How does a small protein grip a surface that is greasy in one place and highly charged right beside it? Our target, a winged helix-turn-helix transcriptional regulator from a Bacteroidia bacterium, poses that problem. Along one helix, phenylalanines give way to a leucine set among arginines, with aspartates nearby.

Here is the target: MDDFTELFSLLATCRLALRRNGNAALNQGRTRGLSIDDIILIEAIDPAEGIQVQALAQRTNRDVTLVSRQVSSLCAQGWLVKRRGKTDGRSRRIALTDRAANALDEAKSQAARVYEGMTSQLSPIEKKELCRMLRTIINA

And here is our starting design, a minibinder of 67 residues: SEILQLFADAFKAFDNNDNEAMIRLERAASRAYRQTSDPKEIEQLEALLKWVREVIPENEAEARRRQ

The predicted pose of the binder on its target:
């Protein structure tokens, strides 16, 4: 078997498993209605200043049109609002509602439990070695 | 290579929740799979198609839930 194909398949499958498990974990309590992809986007928003959609897309390495659609959906559901910036009143900035801010700590806790559960069959030494290998790939 | 580009595009579509792009990628990967006799390319495209075909219905279900 080609090692590249196996590695790529494992990484792709792992990303999908994280999304599935994360979405299932979020489907309760104060995080109900949020996906793991929503949490990733929300975490990139400055809680004090908010963020412009273009900067949010750049920070998350995503297409601005698709981020804009996701932001609009989150606004419609009461998780985000669009406001004029405190420093630059001409720009529209994306900010968290109180609902999103209150849910974020619970969402982070749930994500941590998902990661812990998925790696539970690995010894501490194996987890450390996996992290080292992944850092090597990322910094290549 | 065309197959390496398909993999890169698939991760980008996944990160963007871009199901339209994901569907286009499934079609492109399917065409490439039918056209190749290279065992390495067959293995790569089978892995990609398996993953993409799992992602597409999940994205559709999420879109319905947001209704």
């Amino acid at each position: 078997m080609d090692d590249f194909t196996e590695l790529f398949s494992l990484l792709a499958t792992c990303r999908l498993a994280l999304r599935r498990n994360g979405n299932a974990a979020l489907n309760q309590g104060r995080t109900r209605g949020l996906s793991i992809d929503d949490i990733i986007l929300i975490e990139a928003i400055d809680p004090a200043e908010g963020i412009q959609v273009q900067a949010l897309a750049q920070r998350t390495n995503r297409d601005v049109t698709l981020v804009s659609r996701q932001v609009s959906s989150l606004c419609a559901q009461g998780w985000l609002v669009k406001r004029r910036g405190k420093t630059d009143g001409r720009s529209r900035r994306i900010a968290l509602t109180d609902r999103a801010a209150n849910a974020l700590d619970e969402a982070k806790s749930q994500a941590a439990r998902v990661y812990e559960g998925m790696t539970s069959q690995l010894s501490p030494i194996e987890k450390k070695e996996l992290c080292r290998m992944l850092r090597t790939i990322i910094n290549a | 290579s065309e197959i390496l580009q398909l993999f890169a595009d698939a991760f980008k579509a996944f990160d963007n929740n871009d199901n339209e792009a994901m569907i286009r990628l499934e079609r492109a990967a399917s065409r490439a799979y039918r056209q190749t006799s290279d065992p390495k390319e067959i293995e790569q495209l089978e892995a990609l198609l398996k993953w993409v075909r799992e992602v597409i219905p999940e994205n559709e279900a999420e879109a319905r839930r947001r209704q």

The binder meets the target mainly through its first and third helices. Every structure and outcome we'll discuss is a computed prediction, untested by experiment. In each round, a script changes the best binder so far, which we'll call the parent sequence.

We begin with N to G at position 17, E to R at 58 and N to T at 59. The binder's loop residue N17 hydrogen-bonds to target D37. On helix 3, its E58 forms salt bridges with target R19 and R20, and its N59 hydrogen-bonds to that same R19. With these changes, the binder is expected to bind far less tightly, and no reliable complex emerges. An arginine facing arginines suggests repulsion, though the other changes may contribute.

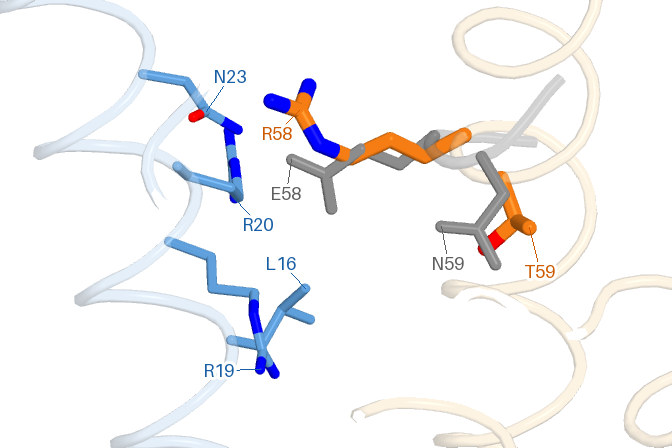
E to R at position 58 and N to T at 59 near target R19 and R20, with old side chains gray, new ones orange and target residues blue. In every panel, a dashed line is a polar contact in that particular model; the text counts only contacts that most of the models share.

Round two brings F to Y at position 11 and W to E at 51. Binder F11, on helix 1, touches target F8, A12 and R15. Binder W51, on helix 3, covers target A12 and L16 and hydrogen-bonds to the A12 backbone. The modelled binder now holds the target far less firmly. Its placement is uncertain, but a carboxylate is probably a poor substitute for an indole against that nonpolar patch.

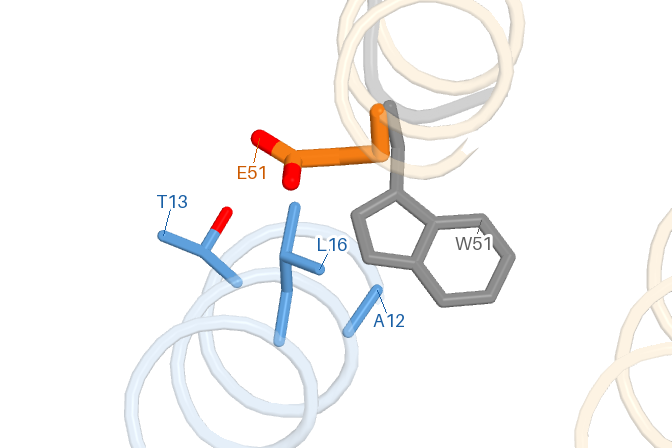
W to E at position 51, overlaid on the earlier design's pose beside target A12, T13 and L16.

Next is D to W at position 15, where the helix 1 aspartate pairs with target R15 and makes a backbone hydrogen bond to target R62. For this variant, we'd expect weaker binding than the parent's. We have no trustworthy geometry, but losing the charge pair is a plausible cause.

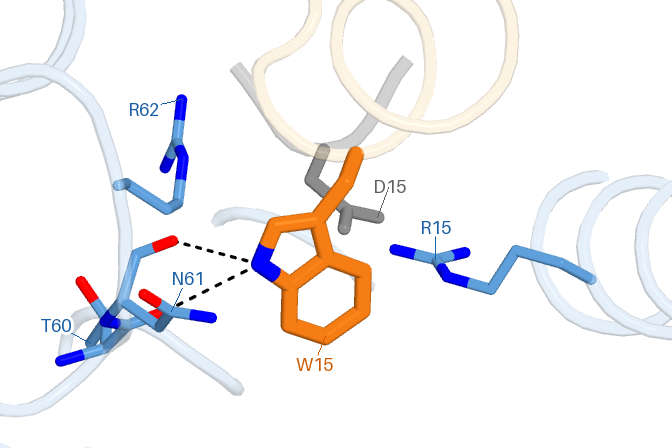
D to W at position 15, near target R15 and R62.

Round four tries E to M at position 43, on helix 3, against target M1 and T5. When this enters the parent sequence, predicted binding holds about steady. Methionine keeps only the M1 contact, suggesting that the glutamate adds little. Our parent is still the starting design.

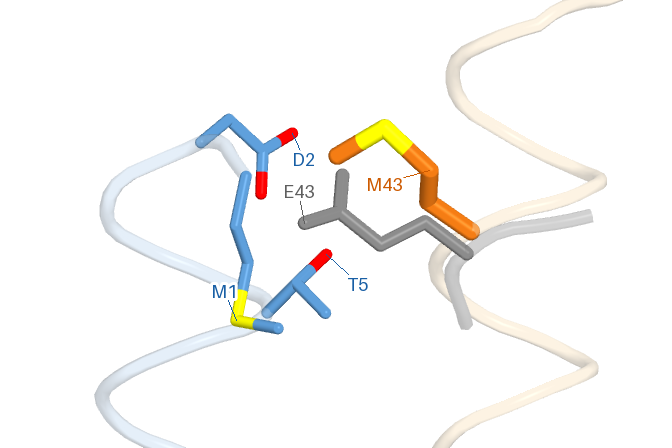
E to M at position 43, with target M1, D2 and T5.

Now take F to M at position 7 and P to A at 57. The helix 1 phenylalanine rests on target F8, while the helix 3 proline has no lasting target contact. The computed verdict is beneficial, and this becomes the parent sequence. Methionine reaches both target F4 and F8. Binder L48 also meets target F8, and binder F14 gains a backbone hydrogen bond to target R19. Some hydrogen bonds disappear, as does a like-charge approach between binder E62 and target D38. A flexible methionine may fit better, or removing proline may steady the helix; we can't separate the two.

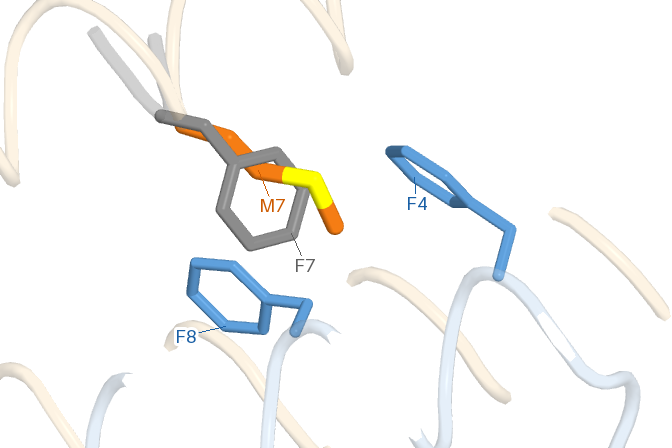
F to M at position 7, beside target F4 and F8.

Round six is E to S at position 58, where glutamate lies against target L16 and forms a salt bridge with target R20. With serine, the binder is expected to bind about as tightly, so the parent stays. Serine still touches R20, and binder N17 gains a hydrogen bond to target R19. Apparently this salt bridge is dispensable.

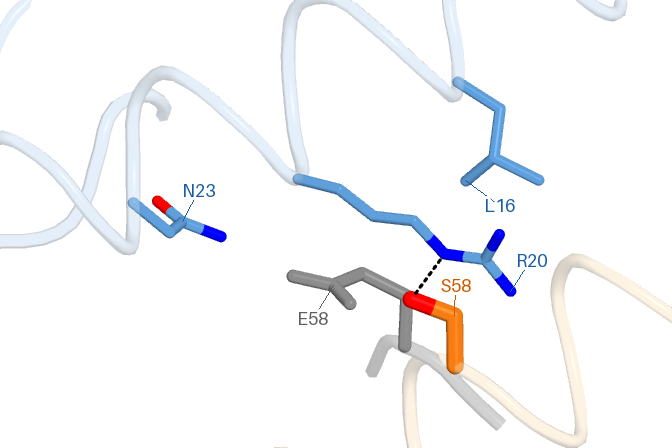
E to S at position 58, near target L16, R20 and N23.

On helix 1, we next have L to M at position 4, F to A at 11 and D to E at 15. The leucine touches target F4, the phenylalanine spans target F8, A12 and R15, and the aspartate pairs with that arginine. This binder is predicted to hold the target about as firmly, and isn't kept. Methionine preserves the packing and glutamate the salt bridge, adding a backbone hydrogen bond to target R62, while alanine loses contact. Either the ring at 11 matters little or the other changes compensate.

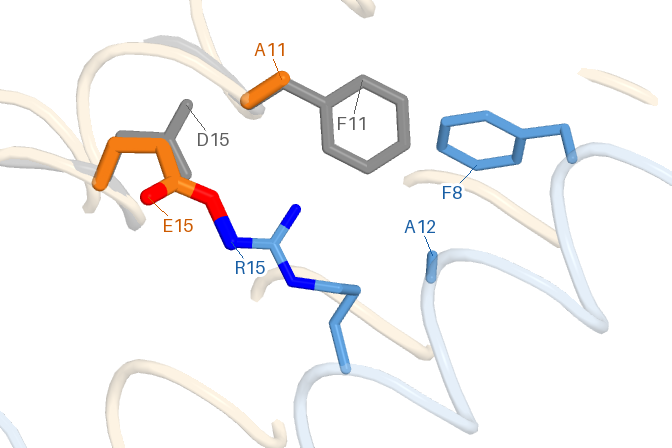
D to E at position 15 and F to A at 11, with target F8, A12 and R15.

Round eight changes L to H at position 48 and R to Y at 66, both on helix 3. The leucine contacts target F8, and the arginine pairs with target D38. Here we'd expect much weaker binding than the parent's. Histidine finds no stable partner, and tyrosine lies against target G33. Lost nonpolar packing and a lost salt bridge could both be responsible.

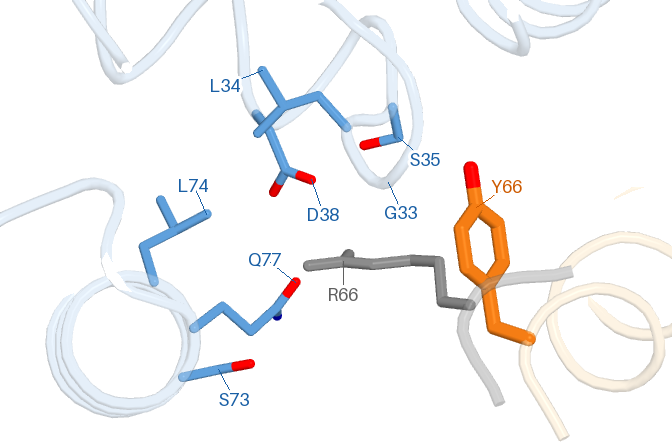
R to Y at position 66, near target G33, S35 and D38.

Then come F to E at position 14 and D to E at 18. The helix 1 phenylalanine sits among target R15, L16 and R19, and the loop aspartate touches target L66. When these enter the parent sequence, predicted binding declines sharply. Binder E18 keeps its contact, and binder E14 forms a salt bridge with target R15 but leaves L16 and R19. A new charge pair apparently can't replace a ring covering leucine and the arginine side chains.

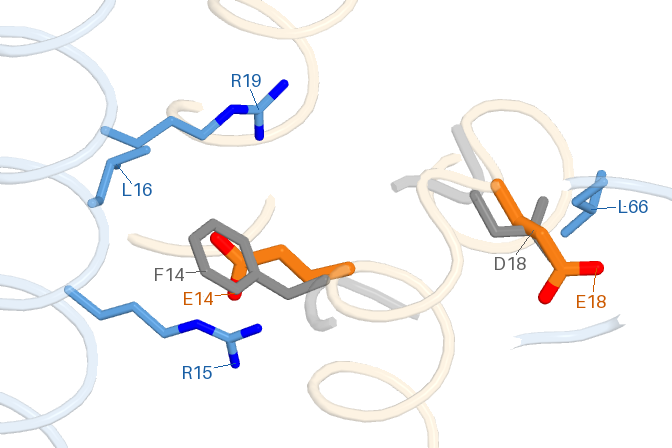
F to E at position 14 and D to E at 18, with target R15, L16, R19 and L66.

Round ten combines M to Y at position 7, E to M at 54 and R to T at 65. The methionine contacts target F4 and F8. On helix 3, the glutamate grazes target L16 and R20, and the arginine grazes target N23 and N27. The computed verdict is detrimental. Binder M54 settles on target L16, but tyrosine hardly reaches target F8, threonine makes no lasting contact, and binder L48 loses its packing. Perhaps a rigid ring at 7 fits less well than methionine.

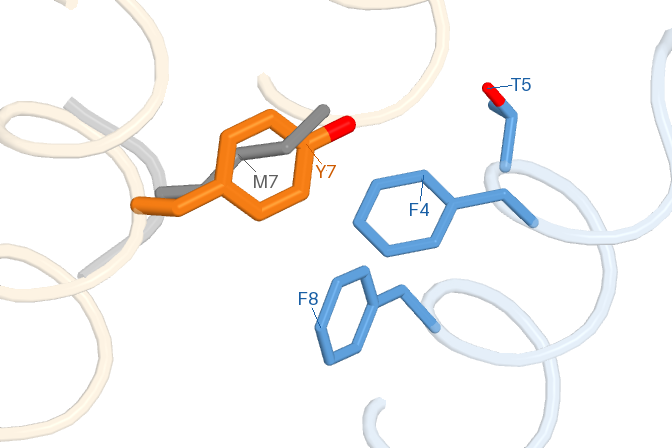
M to Y at position 7, beside target F4, T5 and F8.

Next we try L to Y at position 4, D to G at 15 and R to D at 65. The old residues respectively touch target F4, pair with target R15, and brush target N23 and N27. With these changes, the binder is expected to bind less tightly. Tyrosine retains the F4 contact, aspartate has no steady partner, and glycine cannot form the salt bridge. That loss is a likely contributor, consistent with round three.

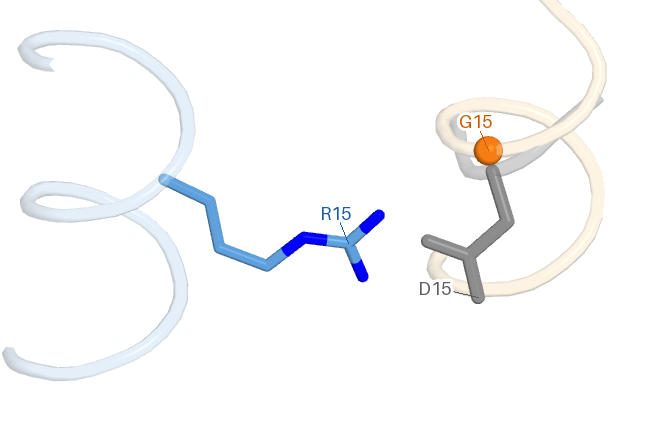
D to G at position 15, next to target R15.

Round twelve offers F to L at position 14 and L to I at 48. The ring lies against target R15, L16 and R19, and the leucine against target F8. The modelled binder holds the target far less firmly. Binder L14 keeps the arginines but misses target L16, and isoleucine loses target F8. Both replacements are hydrophobic, so shape and reach seem to matter at one or both sites.

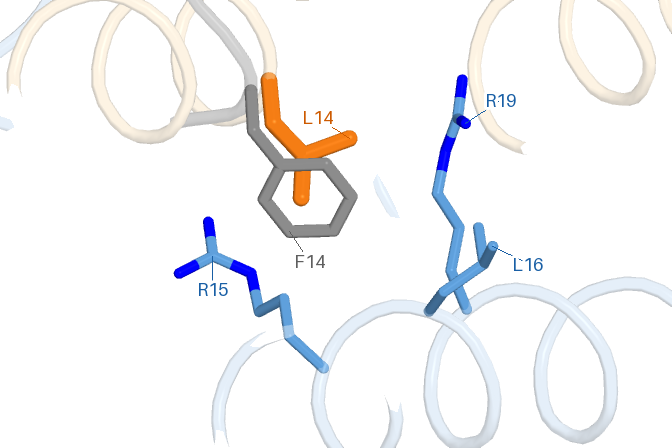
F to L at position 14, among target R15, L16 and R19.

Now consider F to Q at position 11, replacing the ring that touches target F8, A12 and R15. For this variant, we'd expect stronger binding, and it becomes the parent sequence. Glutamine stays against target F8 and hydrogen-bonds to target R15. It may suit this border between nonpolar and charged surface because it offers both a short carbon chain and a polar tip.

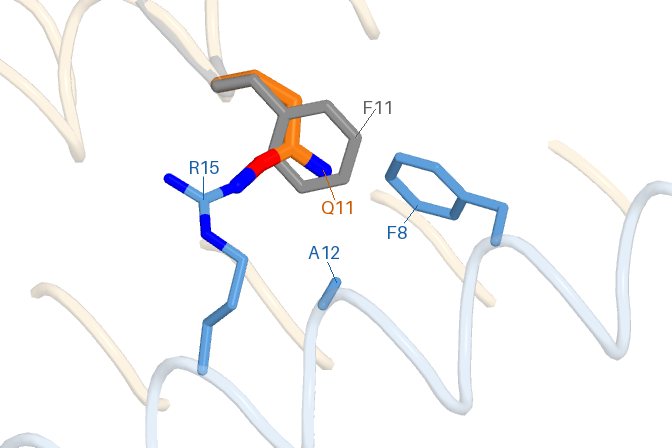
F to Q at position 11, with target F8, A12 and R15.

Round fourteen makes L to I at position 4, Q to G at 11 and E to R at 43. The leucine meets target F4, and the glutamine has the contacts just described. The glutamate hydrogen-bonds to the backbone of target M1 and D2, close to D2's negative charge. When these changes enter the parent, predicted binding declines. Isoleucine loses target F4, glycine only skims target R15, and arginine scarcely reaches target D2 and T5. Thinner contact at any of these sites could explain it.

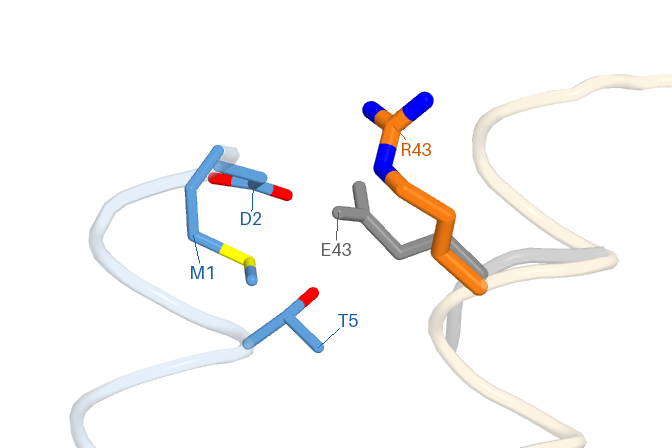
E to R at position 43, near target M1, D2 and T5.

Next come A to V at position 32, E to A at 43 and E to Y at 58. The alanine, on helix 2, has no regular target contact. Binder E43 sits by target M1 and D2, while binder E58 touches target L16 and pairs with target R20. The computed verdict is beneficial, and all three carry forward. Tyrosine spreads across target L16, R19 and R20 and hydrogen-bonds to target N23. Alanine just brushes target T5, and valine stays off the interface. The broader packing may help, as may removing an acid near target D2, but no change is isolated.

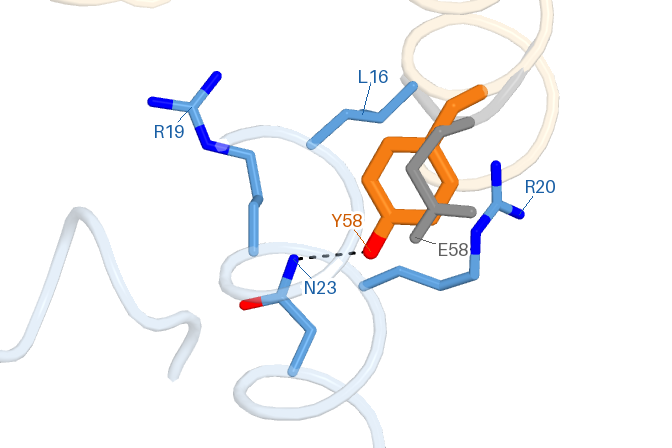
E to Y at position 58, with target L16, R19, R20 and N23.

Round sixteen tries F to V at position 14, E to F at 54 and E to K at 62. The phenylalanine covers target R15, L16 and R19, while the helix 3 glutamates lightly touch target L16 and N23, respectively. This binder is expected to bind far less tightly. There is no dependable structure to explain why, though losing the ring at 14 would fit the earlier results.

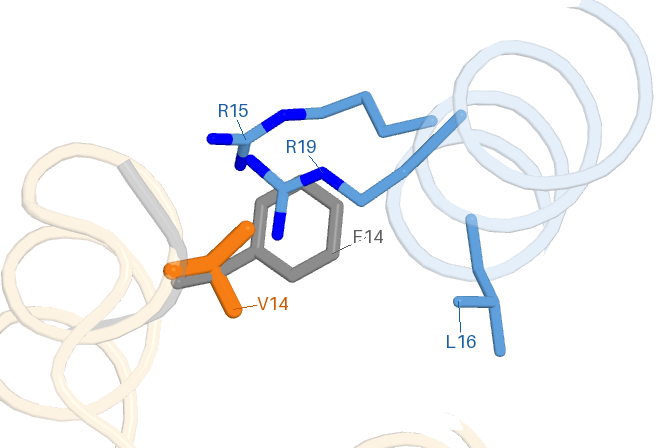
F to V at position 14, overlaid on the earlier design's pose beside target R15, L16 and R19.

Then we have Q to E at position 44 and Y to W at 58. The helix 3 glutamine grazes target F4 and T5, and the tyrosine engages target L16, R19, R20 and N23. The binder is predicted to hold the target much less firmly. Glutamate touches target F4 but approaches the negative target D2. Tryptophan meets target R19, R20 and N23, without the L16 contact or the hydrogen bond. Repulsion, poorer fit or both may be at work.

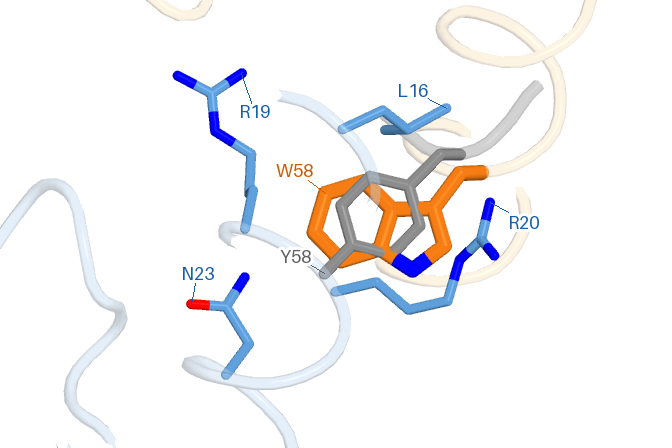
Y to W at position 58, near target L16, R19, R20 and N23.

Round eighteen is I to V at position 3, a helix 1 site with no persistent target contact. We'd expect binding roughly on par with the parent's, and the parent stays. Valine doesn't engage the target either, which probably explains the indifference.

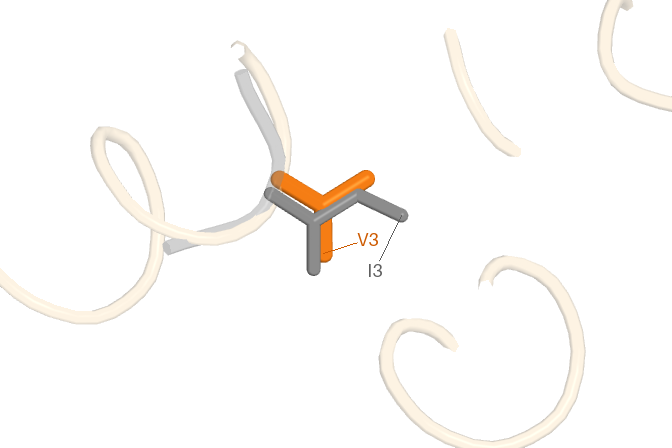
I to V at position 3, with no target residue close enough to draw.

Next door, we change L to F at position 4, where leucine rests on the target's F4. When this enters the parent sequence, predicted binding holds about steady, and leucine is retained. The new ring meets the same partner, so extra bulk seems to buy nothing.

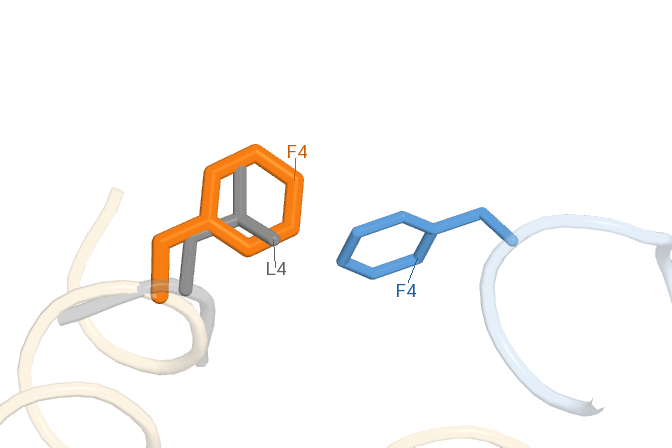
L to F at binder position 4, beside the target's F4.

The best design overall is therefore the one from round fifteen, predicted to bind far better than the start. It carries F to M at position 7, F to Q at 11, A to V at 32, E to A at 43, P to A at 57 and E to Y at 58.

Its sequence is: SEILQLMADAQKAFDNNDNEAMIRLERAASRVYRQTSDPKEIAQLEALLKWVREVIAYNEAEARRRQ

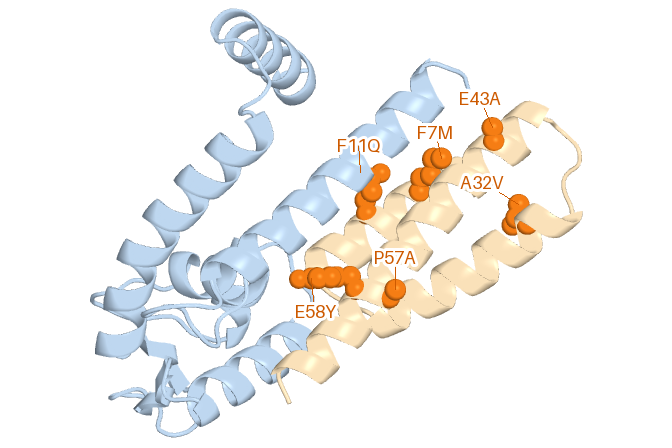
The whole final complex, with the target pale blue, the binder pale orange and side chains that differ from the start as orange spheres.

So what does this target want? The predictions favor well-fitted nonpolar side chains against its F4 and F8, supplied by binder L4, M7 and L48. Farther along, they favor aromatic rings: binder W51 over target A12, and binder F14 and Y58 against target L16 and its neighboring arginines, with binder V55 alongside. At the border, glutamine is preferred to phenylalanine at binder position 11, although its hydrogen bond to target R15 doesn't persist in the final model.

Around that core, the predictions favor an acid at binder position 15 for target R15 and, less certainly, arginine at 66 for target D38, while binder residues 16 to 18 meet target D37, R62 and L66. They argue against replacing binder F14, even with leucine, and against dropping the acid at 15. They also disfavor designs with polar replacements at 48 or 51, an acid at 44, or arginine or tryptophan at 58. Most of those changes came in combinations, so each individual warning remains an inference.